Fitting an antibody to the helical face of a RelE/ParE toxin

A surface that mixes hydrocarbon with charge poses a chemical problem: a binder must cover the nonpolar patches without stranding charged groups away from water or a partner. Such a surface, formed mostly by helices, was the site on this target, a type II toxin-antitoxin system RelE/ParE family toxin from Ignavibacteria. The binder was an antibody Fv. All structures and outcomes were computed predictions, and none was measured at the bench.

Target sequence: MHKIEILASADKALKKINPKDRALIAGEINKLSKNPRPYGYKKLKGTKFYRIRIGNFRVIYQINNKKLLVLVVRIAHRKEVYKK

Starting design: VH: QVQLLESGGKLVKPGGSLRLSCAASGFSINYYMMIWIRQAPGKGLEWISYIIPVLNEKIYADSLMGRFTISRDNAKNSLYLQMNSLRTEDTAVYYCARFDYFELENGYKTIALAHWGQGTLVTVSS VL: DIVMTQSPLSLPVTPGEPASISCRSSQSLLDSNGDNLLEWYLQKPGQSPQLLIYLASNRLSGVPDRFSGSGSGTDFTLKISRVEAEDAGVYYCMQTVQDPITFGGGTKVEIK

Co-folded model of the target and the binder:
């Protein structure tokens, strides 16, 4: 079982999302504790980041197997992911 | 079987404090978005607060002016509402409810409030 | 805050007649994904609210097909094609598109 932590910036982004999608995203993030590479995950090429999709939202995270930790670093709408 | 049972409602004087409990069974409260909603006698429904699963984010109605605190105890599988500085306008039936997850025919998912407790009455009167 | 306005406030209905309940919001209930985040509830006398419709038009499993929801954006309608005695109670709409979560004021359906 991996512990779930969220960066403050991702938490702030989550707070701007409507209550429905916020709950759906939180539920999918929770599933990462049991399986940090669930069906439909993607490892982002050239990075240490992984991505899952919840509707039009993307959750970007890191996996630290030494600490048994999943760190959520970004939560964004599909269109916002391409804006840096 | 999913059940929610509120308790702790009683008569209190203005300025008093009261903690409401919502005992959950048939599911783990840690994995669901949980919500408090109240209904003053003869009036409509008013959202109070919700808590997001795992992440512990708590959101409150601004009208409460910081007087209420939502919390949960995963070991007791219970949701709480601590109410302080109670006023007569806080007189209501207080419901806890759970957002359920639904899968649509196209495979997409959503949530909705499909499980409600039966409510507990709080009366604030001198 | 999104204000949810229901009409009519009271709706006396003869059994077997249709009923139509309006819910209007002060802002669009469309989320960034194009979903209308509106739910309909029935509170029968002495009971807790029960979910009927989610995403404006999706009927909860077990809800009779005489109930239907429609609308988009700011204007929504719940229809009961033939009202039965068990349909009496107060109907509420609710939005989850933004905090605070808000409800309509209710429409009391009474059987004549």

Here H: marks the antibody's heavy chain and L: its light chain, while target residues have no prefix. Numbering is sequential along each chain, following no antibody scheme.

In the starting model, the first running best, the heavy chain loops lay along the helix from P19 to N30, while the light chain gathered around K20. Salt bridges joined H:K109 to E28, L:D99 to R22, and both L:D31 and L:D35 to K20.

Round 1 tried H:M33I+H:P53F+H:V54T+H:T110E, which ranked far lower than the start. H:M33, H:P53 and H:V54 had rested on A23, A26 and N30 respectively, and H:T110 had grazed K20 and L24. The variant could not be placed reliably on the target, leaving no new contacts to interpret.

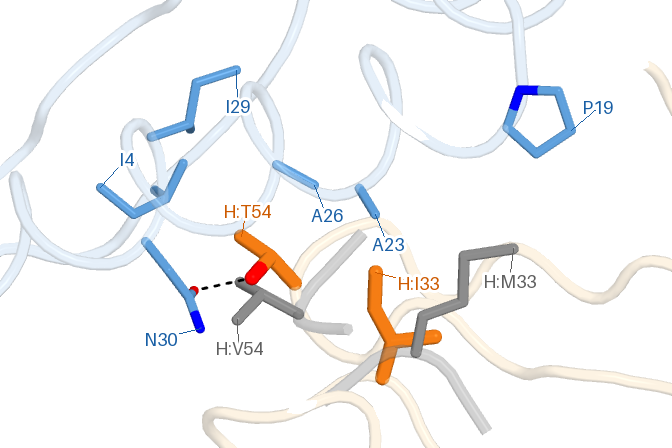
H:V54T and H:M33I with I4, P19, A23, A26, I29 and N30, showing old side chains in gray, new ones in orange and target residues in blue. Each close-up shows one of several predicted models, with close polar atoms joined by dashes; the text counts only contacts that most of the models share.

In round 2, H:Y31D+H:I52T+H:Y101F+L:T96I came out far ahead in the prediction and became the running best. H:D31 hydrogen-bonded to N30, where tyrosine had only packed. H:T52 stayed against R22, and H:F101 stayed against L24 without its former hydroxyl. L:I96 packed against K20, which threonine had merely brushed. Elsewhere, H:P53 gained G27 and L:D35 lost its salt bridge. Pairing polar with polar at N30 and nonpolar with nonpolar at L24 may have helped, but the gain belonged to the set.

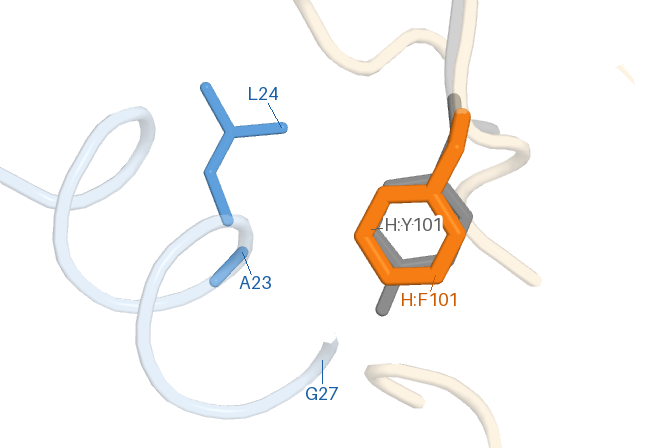
H:Y101F with A23, L24 and G27.

Round 3 brought H:D31N+H:E57L+L:D31S+L:I96S, which underperformed badly in silico. H:N31 kept the hydrogen bond to N30, and H:L57 added R22 to the existing K15 contact. The serines, however, gave up a salt bridge and packing at K20. A looser hold on that lysine was a plausible cause, although L:D35 regained its bridge to it.

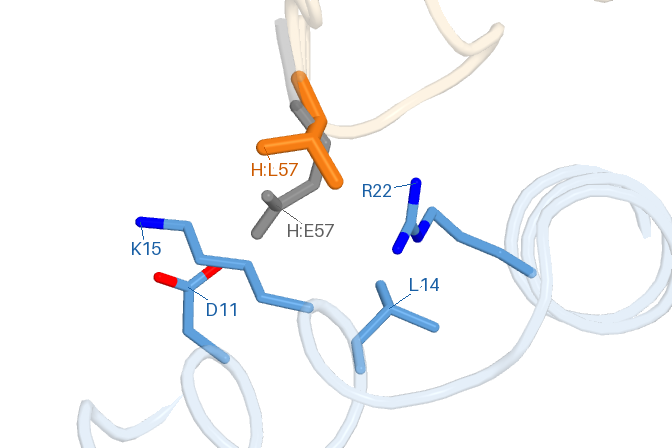
H:E57L with D11, L14, K15 and R22.

With H:Y50K+H:F101W+H:T110E+L:I96P, round 4 fell far behind the running best in the prediction. No trustworthy arrangement of the complex emerged. H:Y50 had covered P19 and hydrogen-bonded to R22, so lysine there may have set one positive charge against another, though the other substitutions could equally have been responsible.

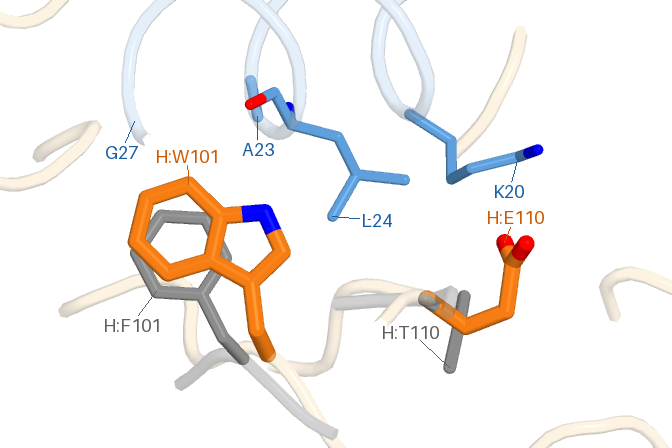
H:F101W and H:T110E, laid onto the earlier design's pose, with K20, A23, L24 and G27.

Round 5 tested H:T110F alone, and it ranked far lower. Threonine had lightly touched K20 and L24, and phenylalanine only skimmed L24. So small a contact change did not explain the drop; perhaps threonine supported the shape of CDR-H3.

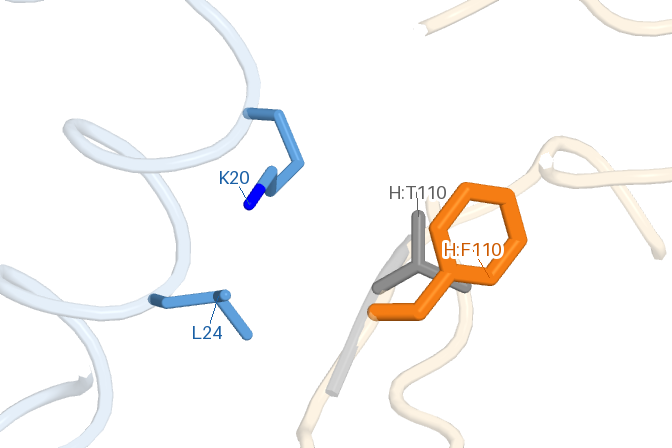
H:T110F with K20 and L24.

H:L55F, in round 6, underperformed the running best in silico. Leucine had packed against I6 and I29, and the ring reached I4, L14 and A26 as well. H:E57 gained a salt bridge to R22, but H:P53 lost G27 and H:V54 lost I4. The bulkier side chain may have displaced its own loop: touching more of the target need not mean fitting it better.

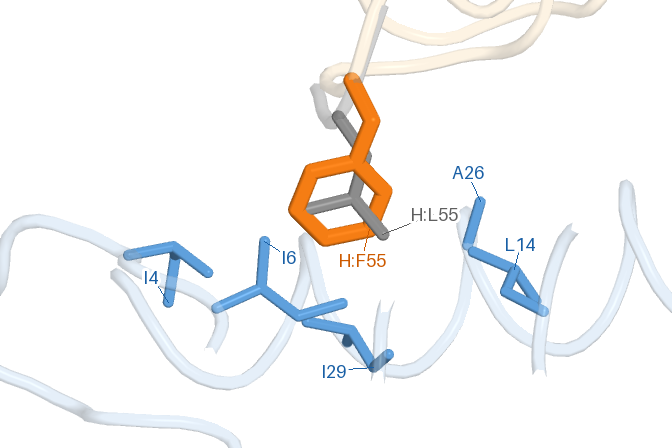
H:L55F with I4, I6, L14, A26 and I29.

Round 7 combined H:S28T+H:P53I+H:E57I+L:L60F and ranked lower. H:I53 kept A26 but traded G27 for N30. H:I57 removed a negative charge near D11 and lay against L14 as well as K15. The other two positions had no stable contact before or after. Losing the proline's restraint on CDR-H2 was one possible cost.

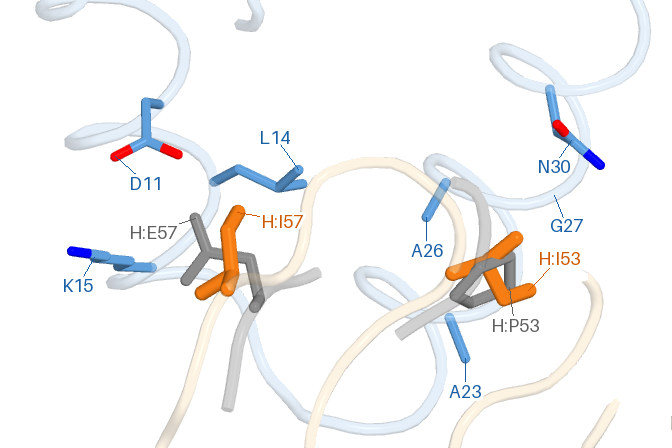
H:E57I and H:P53I with D11, L14, K15, A26, G27 and N30.

In round 8, L:L37I was expected to reduce affinity sharply. Both isomers packed against K20, so the contacts offered no explanation. Isoleucine branches closer to the backbone, which CDR-L1 may have accommodated poorly.

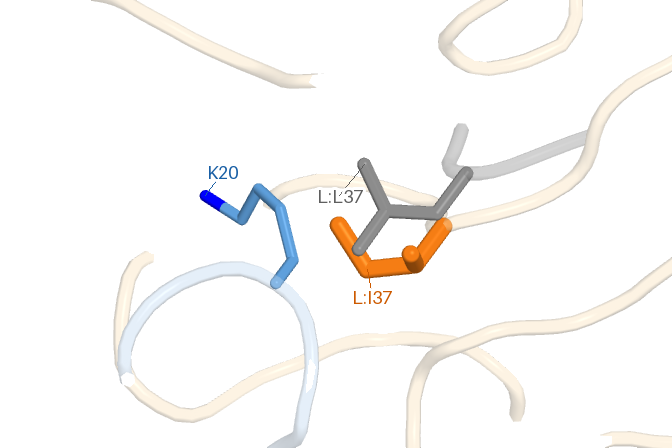
L:L37I with K20.

Round 9 made H:V54A, which ranked higher and was carried forward. Valine had contacted I4 and N30, whereas alanine kept only N30. Next door, H:L55 gained A26, while farther off L:I96 eased away from K20. A smaller side chain plausibly let CDR-H2 settle more comfortably against the helix.

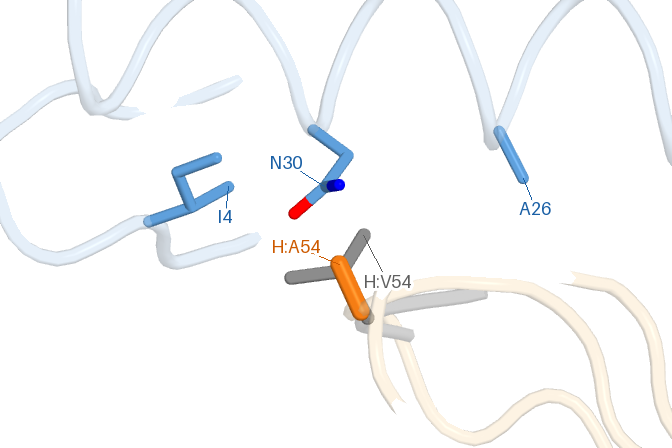
H:V54A with I4, A26 and N30.

H:T110R followed in round 10 and came out far behind in the prediction. Threonine's glancing contacts with K20 and L24 vanished, and arginine found no lasting partner. Since neutral phenylalanine had also fared poorly, a need for threonine's compact shape seemed likelier than charge repulsion alone.

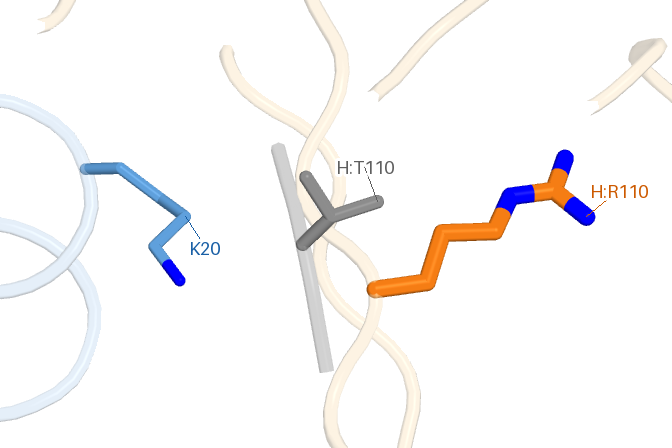
H:T110R with K20.

Round 11 tested H:E57I by itself; it outperformed the running best in silico and was kept. Both side chains lay against L14 and K15, but glutamate had held its negative charge close to D11. Isoleucine presumably relieved that repulsion while suiting the leucine and the lysine's hydrocarbon stem. In round 7, the accompanying substitutions had probably masked this benefit.

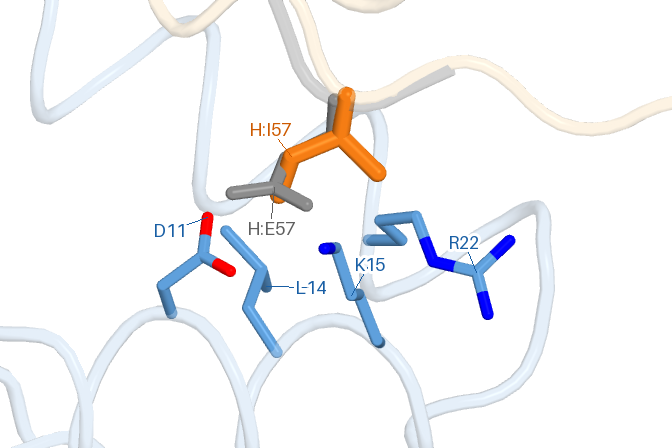
H:E57I with D11, L14, K15 and R22.

In round 12, H:P53L+H:K109P+L:Q98S+L:P100Q ranked far lower. H:L53 added contact with A23, but H:P109, though still on L24, lost the salt bridge to E28, and H:D31 lost its hydrogen bond to N30. The two light chain positions made little or no contact either way. The missing polar pairs, or loops reshaped by adding and removing prolines, could have accounted for the fall.

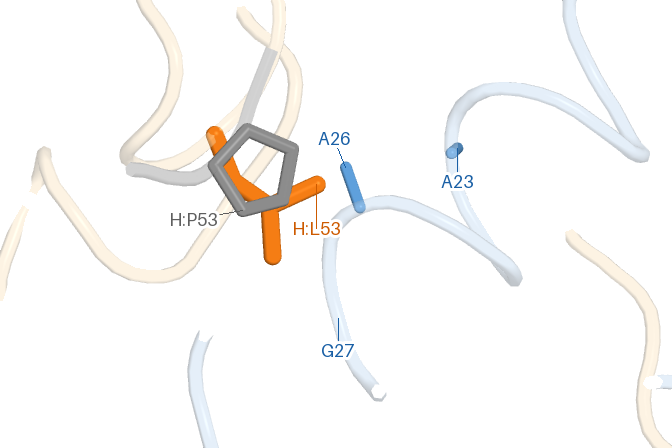
H:P53L with A23, A26 and G27.

Round 13 introduced H:N30Y+H:T52P+H:I59L+L:N33D, a set expected to reduce affinity. H:N30 had hydrogen-bonded to the target's N30, which tyrosine only brushed. H:P52 and H:L59 remained against R22, and L:D33 stayed marginal, near N56. New contacts elsewhere, including a hydrogen bond from H:Y108 to K20, apparently did not compensate, and H:L55 also lost I29.

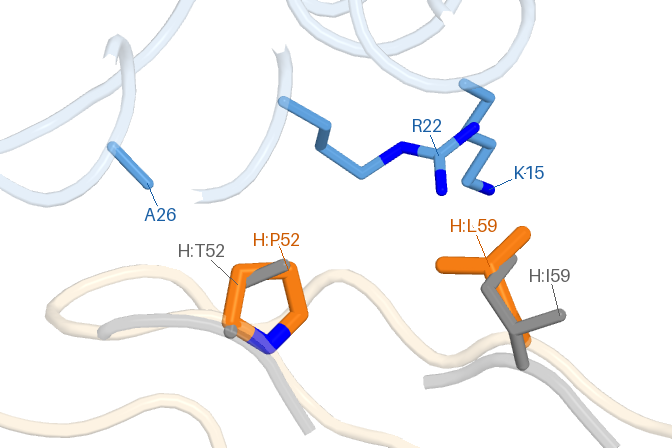
H:T52P and H:I59L with K15, R22 and A26.

The reversion H:D31Y, in round 14, came out behind in the prediction. Tyrosine replaced the hydrogen bond to N30 with packing and made its own hydrogen bond to K34. This isolated one part of round 2, and suggested that a short polar partner for N30 was worth more than a ring reaching past it.

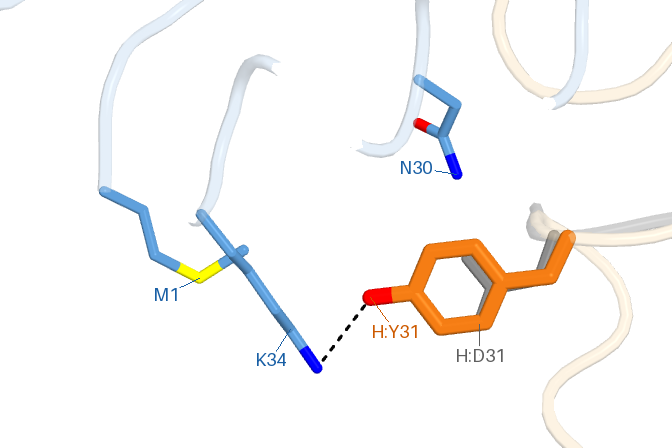
H:D31Y with M1, N30 and K34.

Round 15 applied H:T52I+H:P53L+H:I57L+H:F101Y and underperformed by a wide margin in silico. H:I52 spread from R22 onto A23 and A26, while H:L53 lost the proline's hold on A26 and G27. H:L57 exchanged L14 for R22, and H:Y101 stayed on L24. Crowding in CDR-H2 was a reasonable inference, though no single substitution could be blamed.

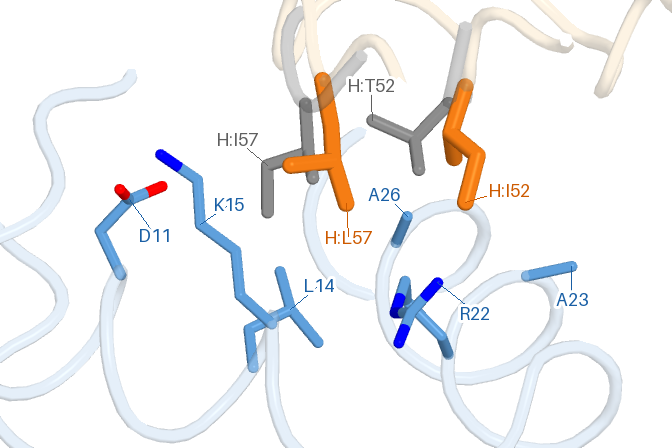
H:I57L and H:T52I with D11, L14, K15, R22, A23 and A26.

For round 16, H:D31L+H:Y50L+H:T52L+H:K109T ranked lower. The hydrogen bonds from H:D31 to N30 and from H:Y50 to R22 disappeared, as did the salt bridge from H:K109 to E28. H:L52 reached L14 and A26 in addition to R22, but extra nonpolar contact seemed a poor exchange for those polar pairs.

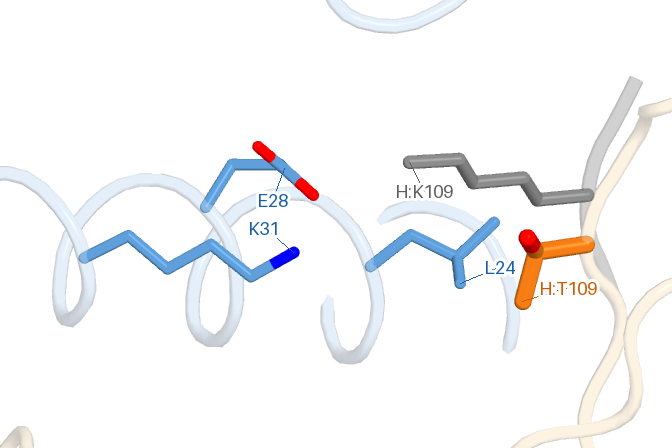
H:K109T with L24, E28 and K31.

H:M33F, the substitution of round 17, fell far behind in the prediction. The ring sat on A23 just as methionine had, but H:L55 lost A26 and H:I57 lost L14. Methionine can bend to fit a narrow space, whereas a rigid ring may have propped the neighbouring loop off the target.

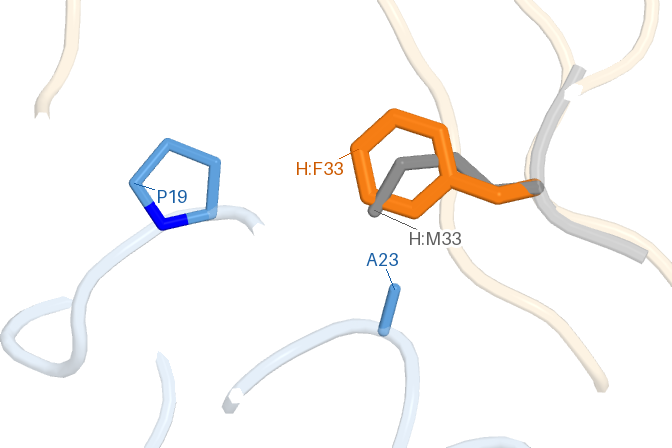
H:M33F with P19 and A23.

Round 18 tried L:I96L, which ranked about level with the running best and was not adopted. Isoleucine by then only grazed P19 and K20, and leucine packed against K20. That firmer contact appeared to add little.

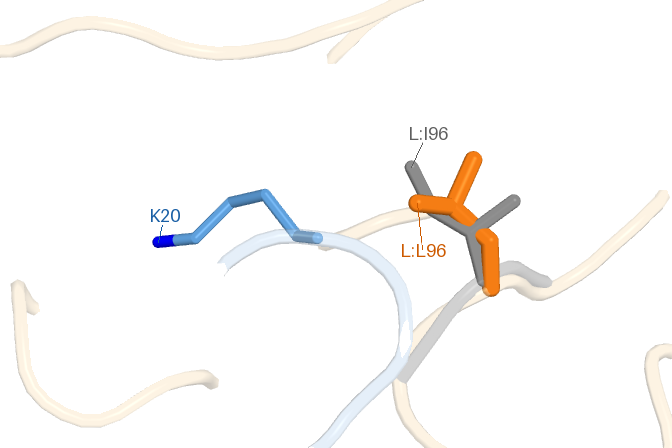
L:I96L with K20.

The overall best was the design from round 11, carrying H:Y31D+H:I52T+H:V54A+H:E57I+H:Y101F+L:T96I. It ranked far higher than the start, and its interface was predicted with confidence.

Final design: VH: QVQLLESGGKLVKPGGSLRLSCAASGFSINDYMMIWIRQAPGKGLEWISYITPALNIKIYADSLMGRFTISRDNAKNSLYLQMNSLRTEDTAVYYCARFDFFELENGYKTIALAHWGQGTLVTVSS VL: DIVMTQSPLSLPVTPGEPASISCRSSQSLLDSNGDNLLEWYLQKPGQSPQLLIYLASNRLSGVPDRFSGSGSGTDFTLKISRVEAEDAGVYYCMQIVQDPITFGGGTKVEIK

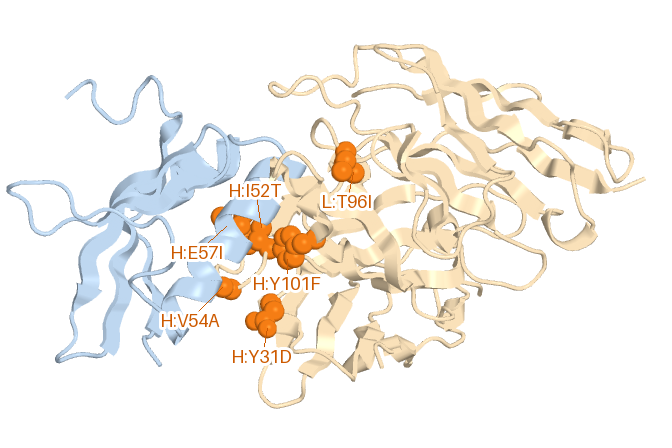
The whole final complex, with the target in pale blue, the binder in pale orange and side chains that differ from the start as orange spheres.

Against this target, the predictions favored a close nonpolar fit along the helix: flexible H:M33 on A23, H:P53 on A26 and G27, H:L55 on A26 and I29, H:F101 on L24, and H:I111 on K20 and A23. Single substitutions supported small H:A54 beside N30, hydrogen-bonding H:D31 facing N30, and uncharged, aliphatic H:I57 on L14 and K15, near acidic D11.

The favored design also kept polar partners for the target's charges: L:D31 for K20, H:Y50 and L:D99 for R22, and H:K109 for E28, although none was tested alone. The predictions argued against phenylalanine in place of H:M33 or H:L55, isoleucine in place of L:L37, and larger residues in place of H:T110, despite its scant contact. Every combination that replaced H:P53 also ranked lower. On the whole, they preferred modest side chains and matched charges to added bulk.